Designing a minibinder against AcrR

The surface this binder covers on AcrR, an HTH-type transcriptional regulator, is a patch of short helices and loops where a tyrosine, a tryptophan and aliphatic side chains lie among positively charged residues. The binder, 91 residues long, lays its first two helices across it.

Target sequence: MRRTPEQAEQTRLKVIDAGLRLFSRHGYSGTTLAMIAKDAGMSRGPIYWHFKNKDELFEAVIAYSQTPLQALVDTARADTPDPVDRLSSFIMGWFDLLVDDKRHRQSFEILMNKTELTQRMARTVRRERELTRAIIELFETLIGQARQHGLLPEGDPAPALALQTYTYLMGVTQTWLFAPRLFSLREQKDYFHRKCLAALYDRAAASPASHGTVSG

Starting binder sequence: SAEIDALVARLQREAVGFAAWFIEDVEDGRPPSDDAARRSIAADRDEGLANFREHVAEEGPDLSPDQTDRVIDVFLRAMADLGDDYLRRRH

Computed backbone of the complex, before any changes:
Amino acid sequence: MRRTPEQAEQTRLKVIDAGLRLFSRHGYSGTTLAMIAKDAGMSRGPIYWHFKNKDELFEAVIAYSQTPLQALVDTARADTPDPVDRLSSFIMGWFDLLVDDKRHRQSFEILMNKTELTQRMARTVRRERELTRAIIELFETLIGQARQHGLLPEGDPAPALALQTYTYLMGVTQTWLFAPRLFSLREQKDYFHRKCLAALYDRAAASPASHGTVSG
Amino acid sequence: SAEIDALVARLQREAVGFAAWFIEDVEDGRPPSDDAARRSIAADRDEGLANFREHVAEEGPDLSPDQTDRVIDVFLRAMADLGDDYLRRRH
């Protein structure tokens, strides 16, 4: 009579997957619920019982597609391995997700290139701002811990380096997603990873002499 | 019974929300003319009716035919009223 919880979740996931494909192809404004239902192989009725409007579905699509990124953040918050290794793994994982995880890549494509972020999308904008803040705070924490353990030199303020690290990742991401034929991220990710880490070893002009240098 | 009366009332409220949902999707499709909008509303009404009948059957297997018809009529009236409102707002 009524759908089981498992059947309801399967239907919900089918709708989310269809939404991801169509929002990626046509953008938010160019996608109707009729298009999503057709792509999912169902009528619109079942969609209504999970999502009360297109905005609610859009938020769910983005949130679901960013689950691997949230897992990457959670892993970097653990207390092992050392802070530099965790930061290094996060940075490579960021590029790995873009290259290897289609859903993750599509979430960035939609947000950056296929959606006008207006007032009606306030919850999505707030969610993305909170995730951005969380990642920058994570970087600041890891840089501070690495300095405490003698793994990184003193230099520019940790908050500034955290912001620089985040903006570097986003700059590579936006450039590649905007112009994907300009270069191969798969081929360049090791280089971008190395250069991103090397910046953490730069010294401010007023810094004392250091015992180590970054290997390039 | 009181339980069945509450179910009918719930389904009638759902009928209005469901109709609104279909009309909003017509608006998102940006029909290029009033005639296209009317055709889209009619097609969505027909699809929505089929879907809502299935929902009512699943939720209220013990509803009488008269109770079922009353719930369905709320959906159809809501589609007509909201569709007419949309057609006015297009101008």

All structures and outcomes here are computed rather than measured, with each mutation's effect inferred from a predicted interface. Every variant is made from, and compared with, the best design so far, called the template.

1. What does D25V/P61M do, given that binder Asp25 in helix 1 touches target Thr32, hydrogen-bonds to the backbone of Leu33 and Ala34 and pairs with Arg44, while binder Pro61, in a loop, has no lasting contact? The variant ranks far worse, and cannot be placed reliably on the target. Valine supplies neither the charge nor the hydrogen bonds, which is the likely cause, though losing the proline may contribute.

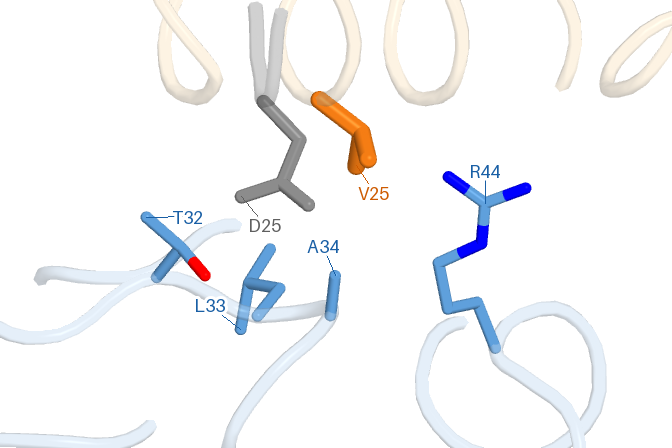
D25V beside target Thr32, Leu33, Ala34 and Arg44, with the old side chain gray, the new one orange and target residues blue. Dashes in these pictures mark polar contacts in a single prediction; the text counts only contacts that most of the models share.

2. Binder Asp28, further along helix 1, forms a salt bridge with target Lys54, so how does D28T fare? Predicted binding is essentially unchanged. The threonine rests against target Thr32 instead, suggesting that the salt bridge is dispensable or that the new contact makes up for it.

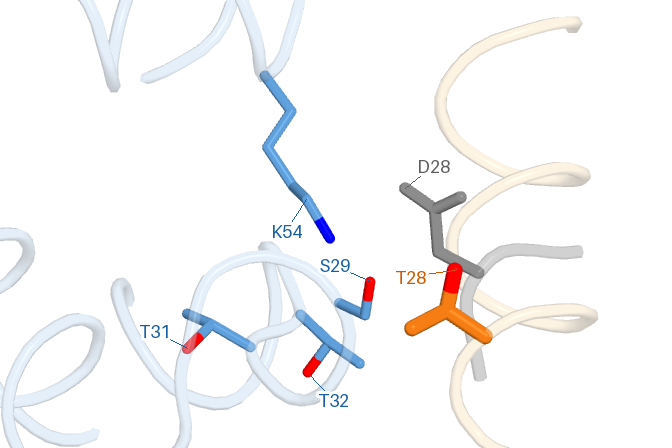
D28T with target Ser29, Thr31, Thr32 and Lys54.

3. In helix 2, binder Phe52 leans on target Trp49; what follows from F52V? The variant ranks about level with the template. Valine only grazes the tryptophan, while binder Trp21 picks up a contact with target Leu57. A smaller hydrophobic side chain seems sufficient here.

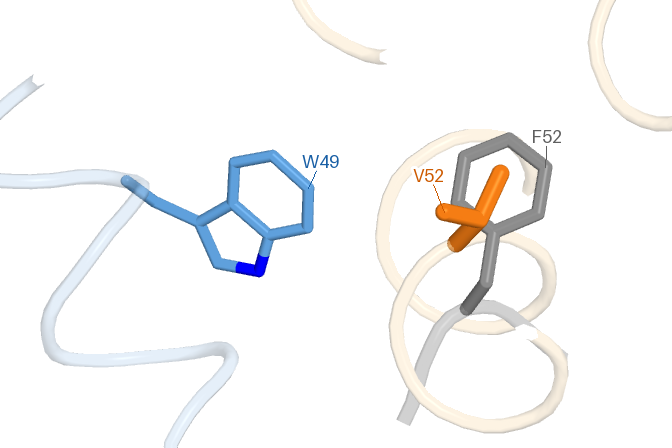
F52V next to target Trp49.

4. What about F18Y/R53A/A57G, where binder Phe18 in helix 1 nestles against target Gly45, Tyr48 and Trp49, and binder Arg53 and Ala57 in helix 2 have no regular partner? This is expected to be a much weaker binder, with no dependable binding position. The added hydroxyl may fit poorly in a snug nonpolar site, or glycine may loosen helix 2.

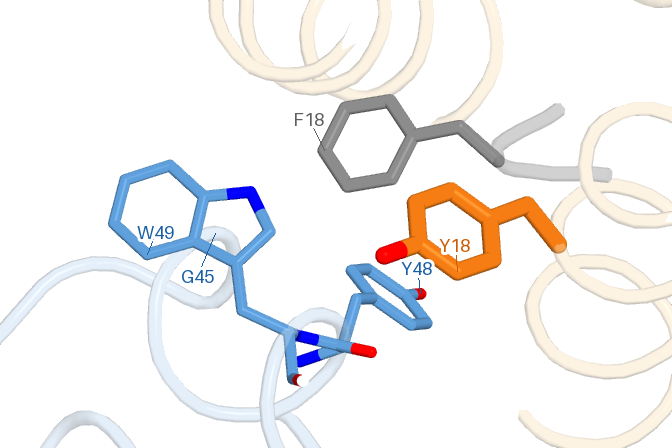
F18Y among target Gly45, Tyr48 and Trp49.

5. Binder Asp25 and, from helix 2, Asp44 both form salt bridges with target Arg44, while binder Glu59 makes no persistent contact. Where does D25V/D44Y/E59D land? It comes out behind in the prediction, and its placement is uncertain. Removing two acids from around the arginine probably hurts, but the contacts do not explain why the drop is smaller than with D25V/P61M.

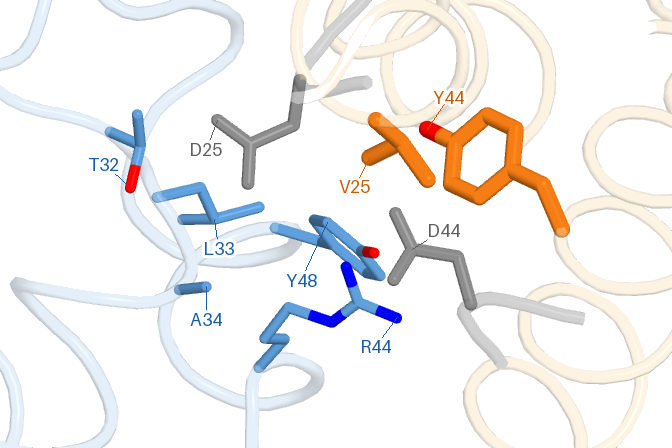
D25V and D44Y with target Thr32, Leu33, Ala34, Arg44 and Tyr48.

6. With binder Phe22 in helix 1 lying against target Arg44, and binder Asp28 paired with target Lys54, what comes of F22E/D28W? The pair is predicted to impair binding severely, and no clear arrangement of the complex emerges. Glutamate might complement the arginine's charge, but it gives up nonpolar packing, and the bulky tryptophan could also be responsible.

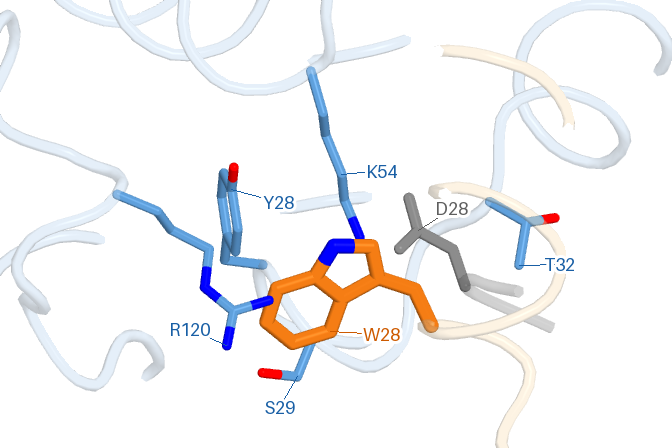
D28W near target Tyr28, Ser29, Thr32, Lys54 and Arg120.

7. D28E/D44E keeps both charges and lengthens by one carbon the binder acids that pair with target Lys54 and Arg44. How does it compare? It ranks far worse, with no trustworthy docking. Reach seems to matter as well as charge. The earlier tolerance of D28T casts some suspicion on D44E, although neither mutation is tested alone.

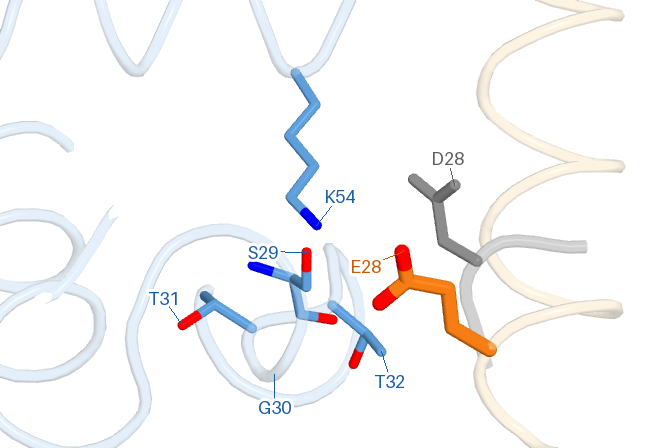
D28E alongside target Ser29, Gly30, Thr31, Thr32 and Lys54.

8. In helix 2, binder Glu47 engages both the charge and the backbone of target Arg44, and binder Asn51 hydrogen-bonds to target Ser43 and touches Gly45. What is the effect of E47D/N51H? It is expected to reduce affinity, and the binder's position becomes unclear. Aspartate may fall short of the arginine, or histidine may crowd the target backbone.

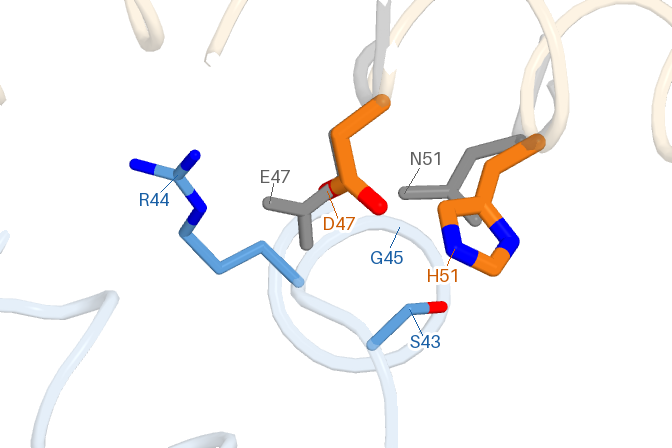
E47D and N51H, overlaid on the template's pose, with target Ser43, Arg44 and Gly45.

9. How does the design respond to E59I, at a helix 2 position with no stable hold on the target? The ranking hardly moves, and the starting design remains the template. Isoleucine finds no lasting partner either, which probably explains why so different a side chain is accepted.

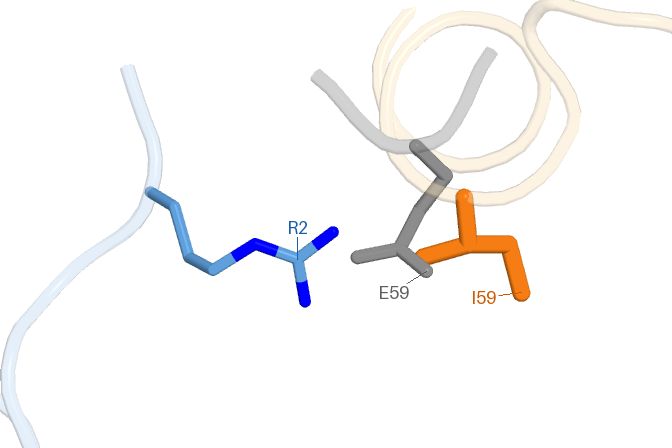
E59I shown with target Arg2.

10. Binder Gly17 in helix 1 just brushes target Tyr48; what happens when G17L gives it a side chain? The variant is expected to be a weaker binder, and its contacts cannot be assigned with confidence. There may be too little room for leucine between the helix and the tyrosine.

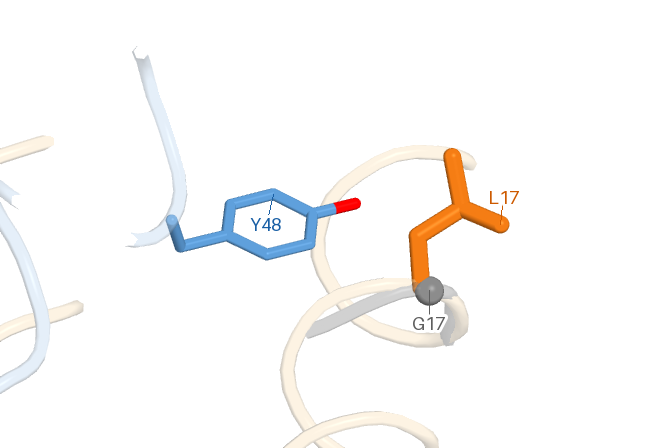
G17L, overlaid on the template's pose, beside target Tyr48.

11. In helix 1, binder Trp21 sits against target Leu33, Ile47, Tyr48, Lys52 and Asn53, binder Glu24 skims target Asn53, and binder Asp25 holds the target's backbone and Arg44. What does W21V/E24Q/D25H bring? It comes out far behind in the prediction, without a settled binding mode. Losing both a broad aromatic contact and the aspartate's polar network is a plausible cause, though their shares cannot be separated.

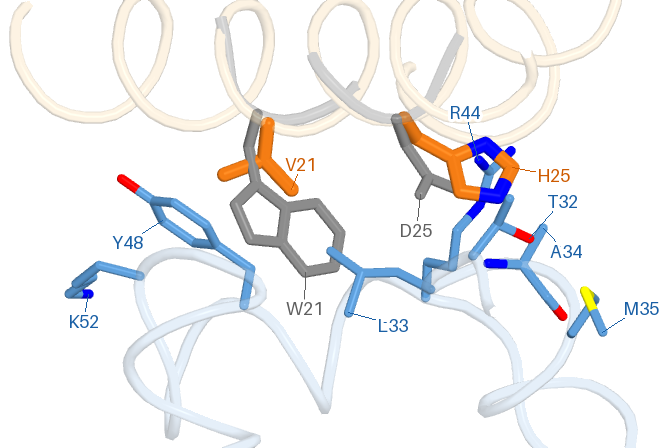
W21V and D25H, overlaid on the template's pose, with target Thr32, Leu33, Ala34, Arg44, Tyr48 and Lys52.

12. And W21F/F22L, which puts smaller hydrophobic residues at that same tryptophan site and at binder Phe22, against target Arg44? This variant ranks better and becomes the template. Binder Phe21 keeps the tryptophan's partners and adds target Arg44, which binder Leu22 also touches. Binder Asn51 gains a hydrogen bond to the backbone of target Gly45, while binder Glu47 loses its bond to that of target Arg44. The smaller ring may seat more comfortably, but this pair alone cannot assign credit.

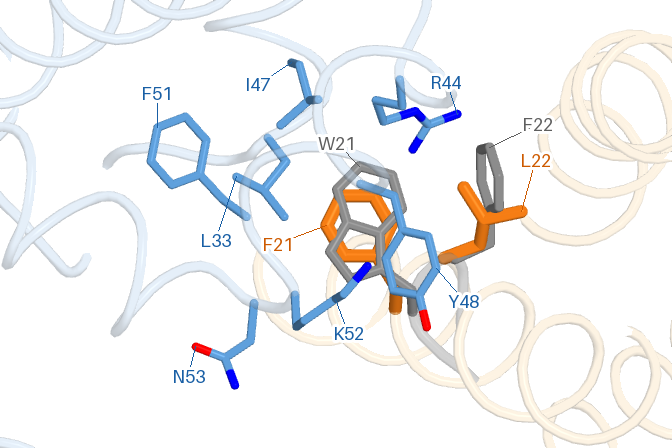
W21F and F22L among target Leu33, Arg44, Ile47, Tyr48, Lys52 and Asn53.

13. Binder Leu22 now lies against target Arg44, so what does L22F do by restoring the ring? It is predicted to improve binding and is carried forward. Phenylalanine touches the same arginine, and binder Glu47 regains its backbone hydrogen bond, though binder Asp44 loses some packing there. An aromatic face probably suits the arginine's flat, charged group better than leucine does. The template now differs from the start only by W21F, which isolates that mutation as a predicted gain.

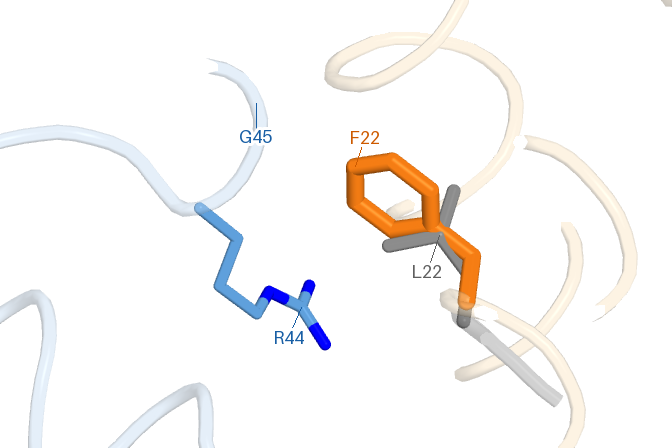
L22F with target Arg44 and Gly45.

14. Binder Phe22 and Glu47 both engage target Arg44, the glutamate also touching target Ser43, and binder His55 in helix 2 meets target Trp49. How does F22Y/E47Y/H55V turn out? It is expected to reduce affinity sharply, and yields no reliable model of the complex. The lost salt bridge is a reasonable suspect, but the added hydroxyl at binder position 22 or thinner cover for the tryptophan could matter too.

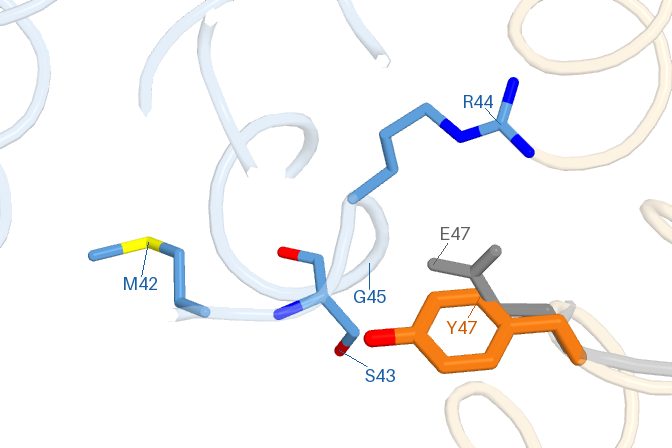
E47Y, overlaid on the template's pose, with target Met42, Ser43, Arg44 and Gly45.

15. What of D28L/F52S, which revisits binder Asp28, the partner of target Lys54, and binder Phe52, the neighbour of target Trp49? The variant ranks far worse. Leucine lies against the lysine without a salt bridge, and serine has no sustained contact. Since valine was tolerated at binder position 52 on an earlier template, the loss of hydrophobic character there may be the trouble, though D28L is not cleared.

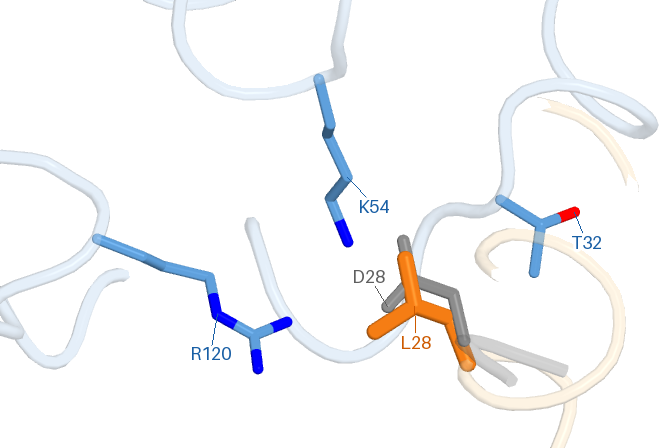
D28L near target Thr32, Lys54 and Arg120.

16. In helix 1, binder Gln12 has no regular contact and Glu24 only grazes target Asn53, while binder Asn51 hydrogen-bonds to target Ser43 and the Gly45 backbone. Where does Q12E/E24A/N51Q fall? It comes out ahead in the prediction, and all three mutations enter the template. Binder Gln51 keeps only the backbone bond, Glu12 and Ala24 make no lasting contact, and binder Phe22 now reaches target Gly45 too. The contacts offer no clear explanation; a subtle repositioning or alanine's preference for helices might contribute.

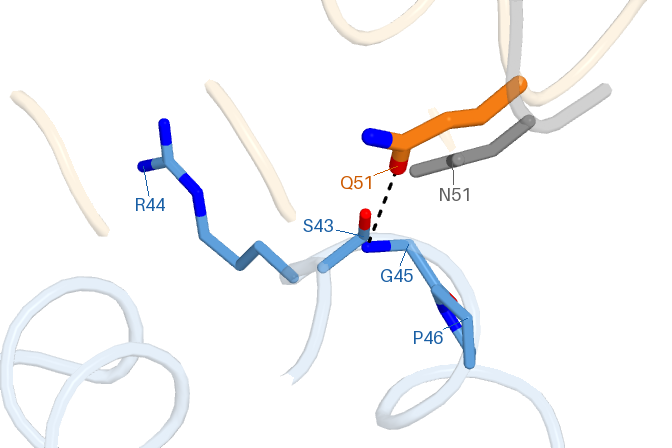
N51Q beside target Ser43, Arg44, Gly45 and Pro46.

17. Binder Phe18 covers target Gly45, Tyr48 and Trp49, and binder Phe21 meets target Leu33, Arg44, Ile47, Tyr48 and Lys52. What results from F18N/F21Y? The mutations are predicted to impair binding greatly, leaving the binder's location in doubt. Both bring polar groups into closely packed sites, and asparagine also removes a ring, so either could disrupt the hydrophobic centre of the interface.

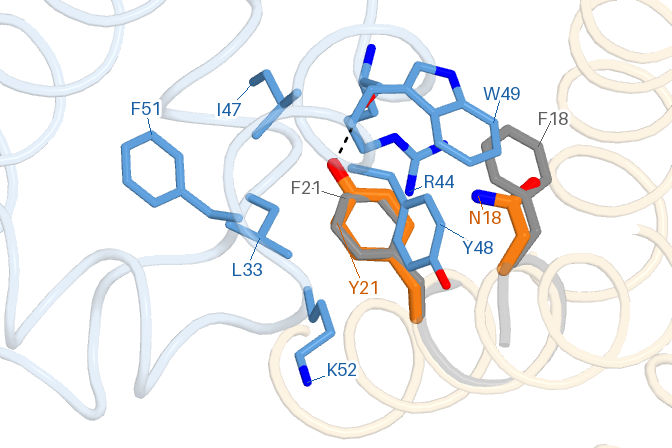
F18N and F21Y among target Leu33, Arg44, Ile47, Tyr48, Trp49 and Lys52.

18. How does G17D fare, placing an acid where binder Gly17 lightly touches target Tyr48? It ranks worse. The aspartate makes only glancing contact with the tyrosine; binder Gln51 gains a hydrogen bond to target Ser43, and binder Phe22 loses target Gly45. As both leucine and aspartate fall behind, glycine's small size may be what suits this spot.

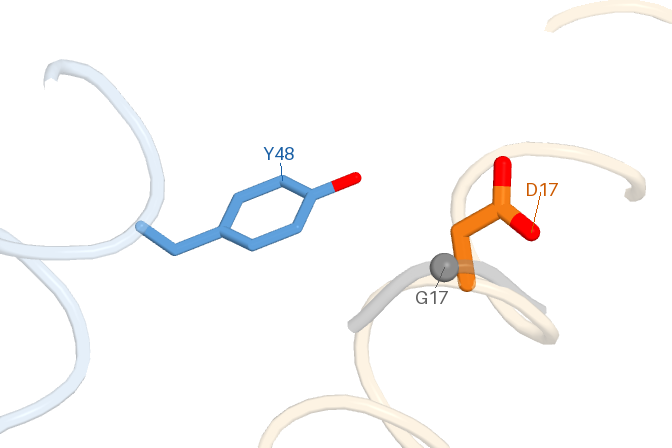
G17D next to target Tyr48.

The best design is variant 16, which carries Q12E/W21F/E24A/N51Q relative to the start. It is expected to be a much stronger binder than the starting design, and its interface is predicted with confidence.

Final binder sequence: SAEIDALVARLEREAVGFAAFFIADVEDGRPPSDDAARRSIAADRDEGLAQFREHVAEEGPDLSPDQTDRVIDVFLRAMADLGDDYLRRRH

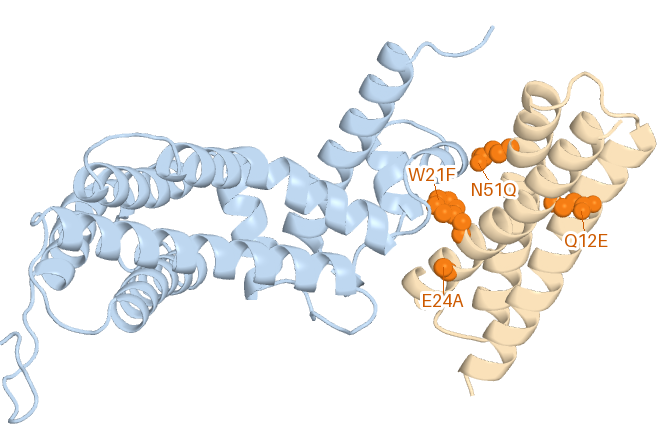
The whole final complex, with the target pale blue, the binder pale orange and the side chains that differ from the start as orange spheres.

On this surface of AcrR, the predictions favor a cluster of aromatic rings bordered by acids. Binder Phe18 covers target Gly45, Tyr48 and Trp49. At binder position 21, facing target Leu33, Ile47 and Tyr48, phenylalanine is preferred to tryptophan, and at position 22, against target Arg44, it is preferred to leucine. Binder Asp25, Asp44 and Glu47 surround that arginine with negative charge, and Asp25 also hydrogen-bonds to the backbone of target Leu33 and Ala34. Binder Gln51 offers an amide to the backbone of target Gly45, while binder Glu14, Phe52 and His55 gather around target Trp49.

The edges allow some freedom, since the binder accepts Thr28, Val52 or Ile59 singly with little predicted change. The predictions argue against giving binder Gly17 a bulky or acidic side chain. With less certainty, because those mutations came in groups, they also argue against adding polarity to the three central phenylalanines, removing or resizing the acids around target Arg44, and stripping the hydrophobic cover from target Trp49.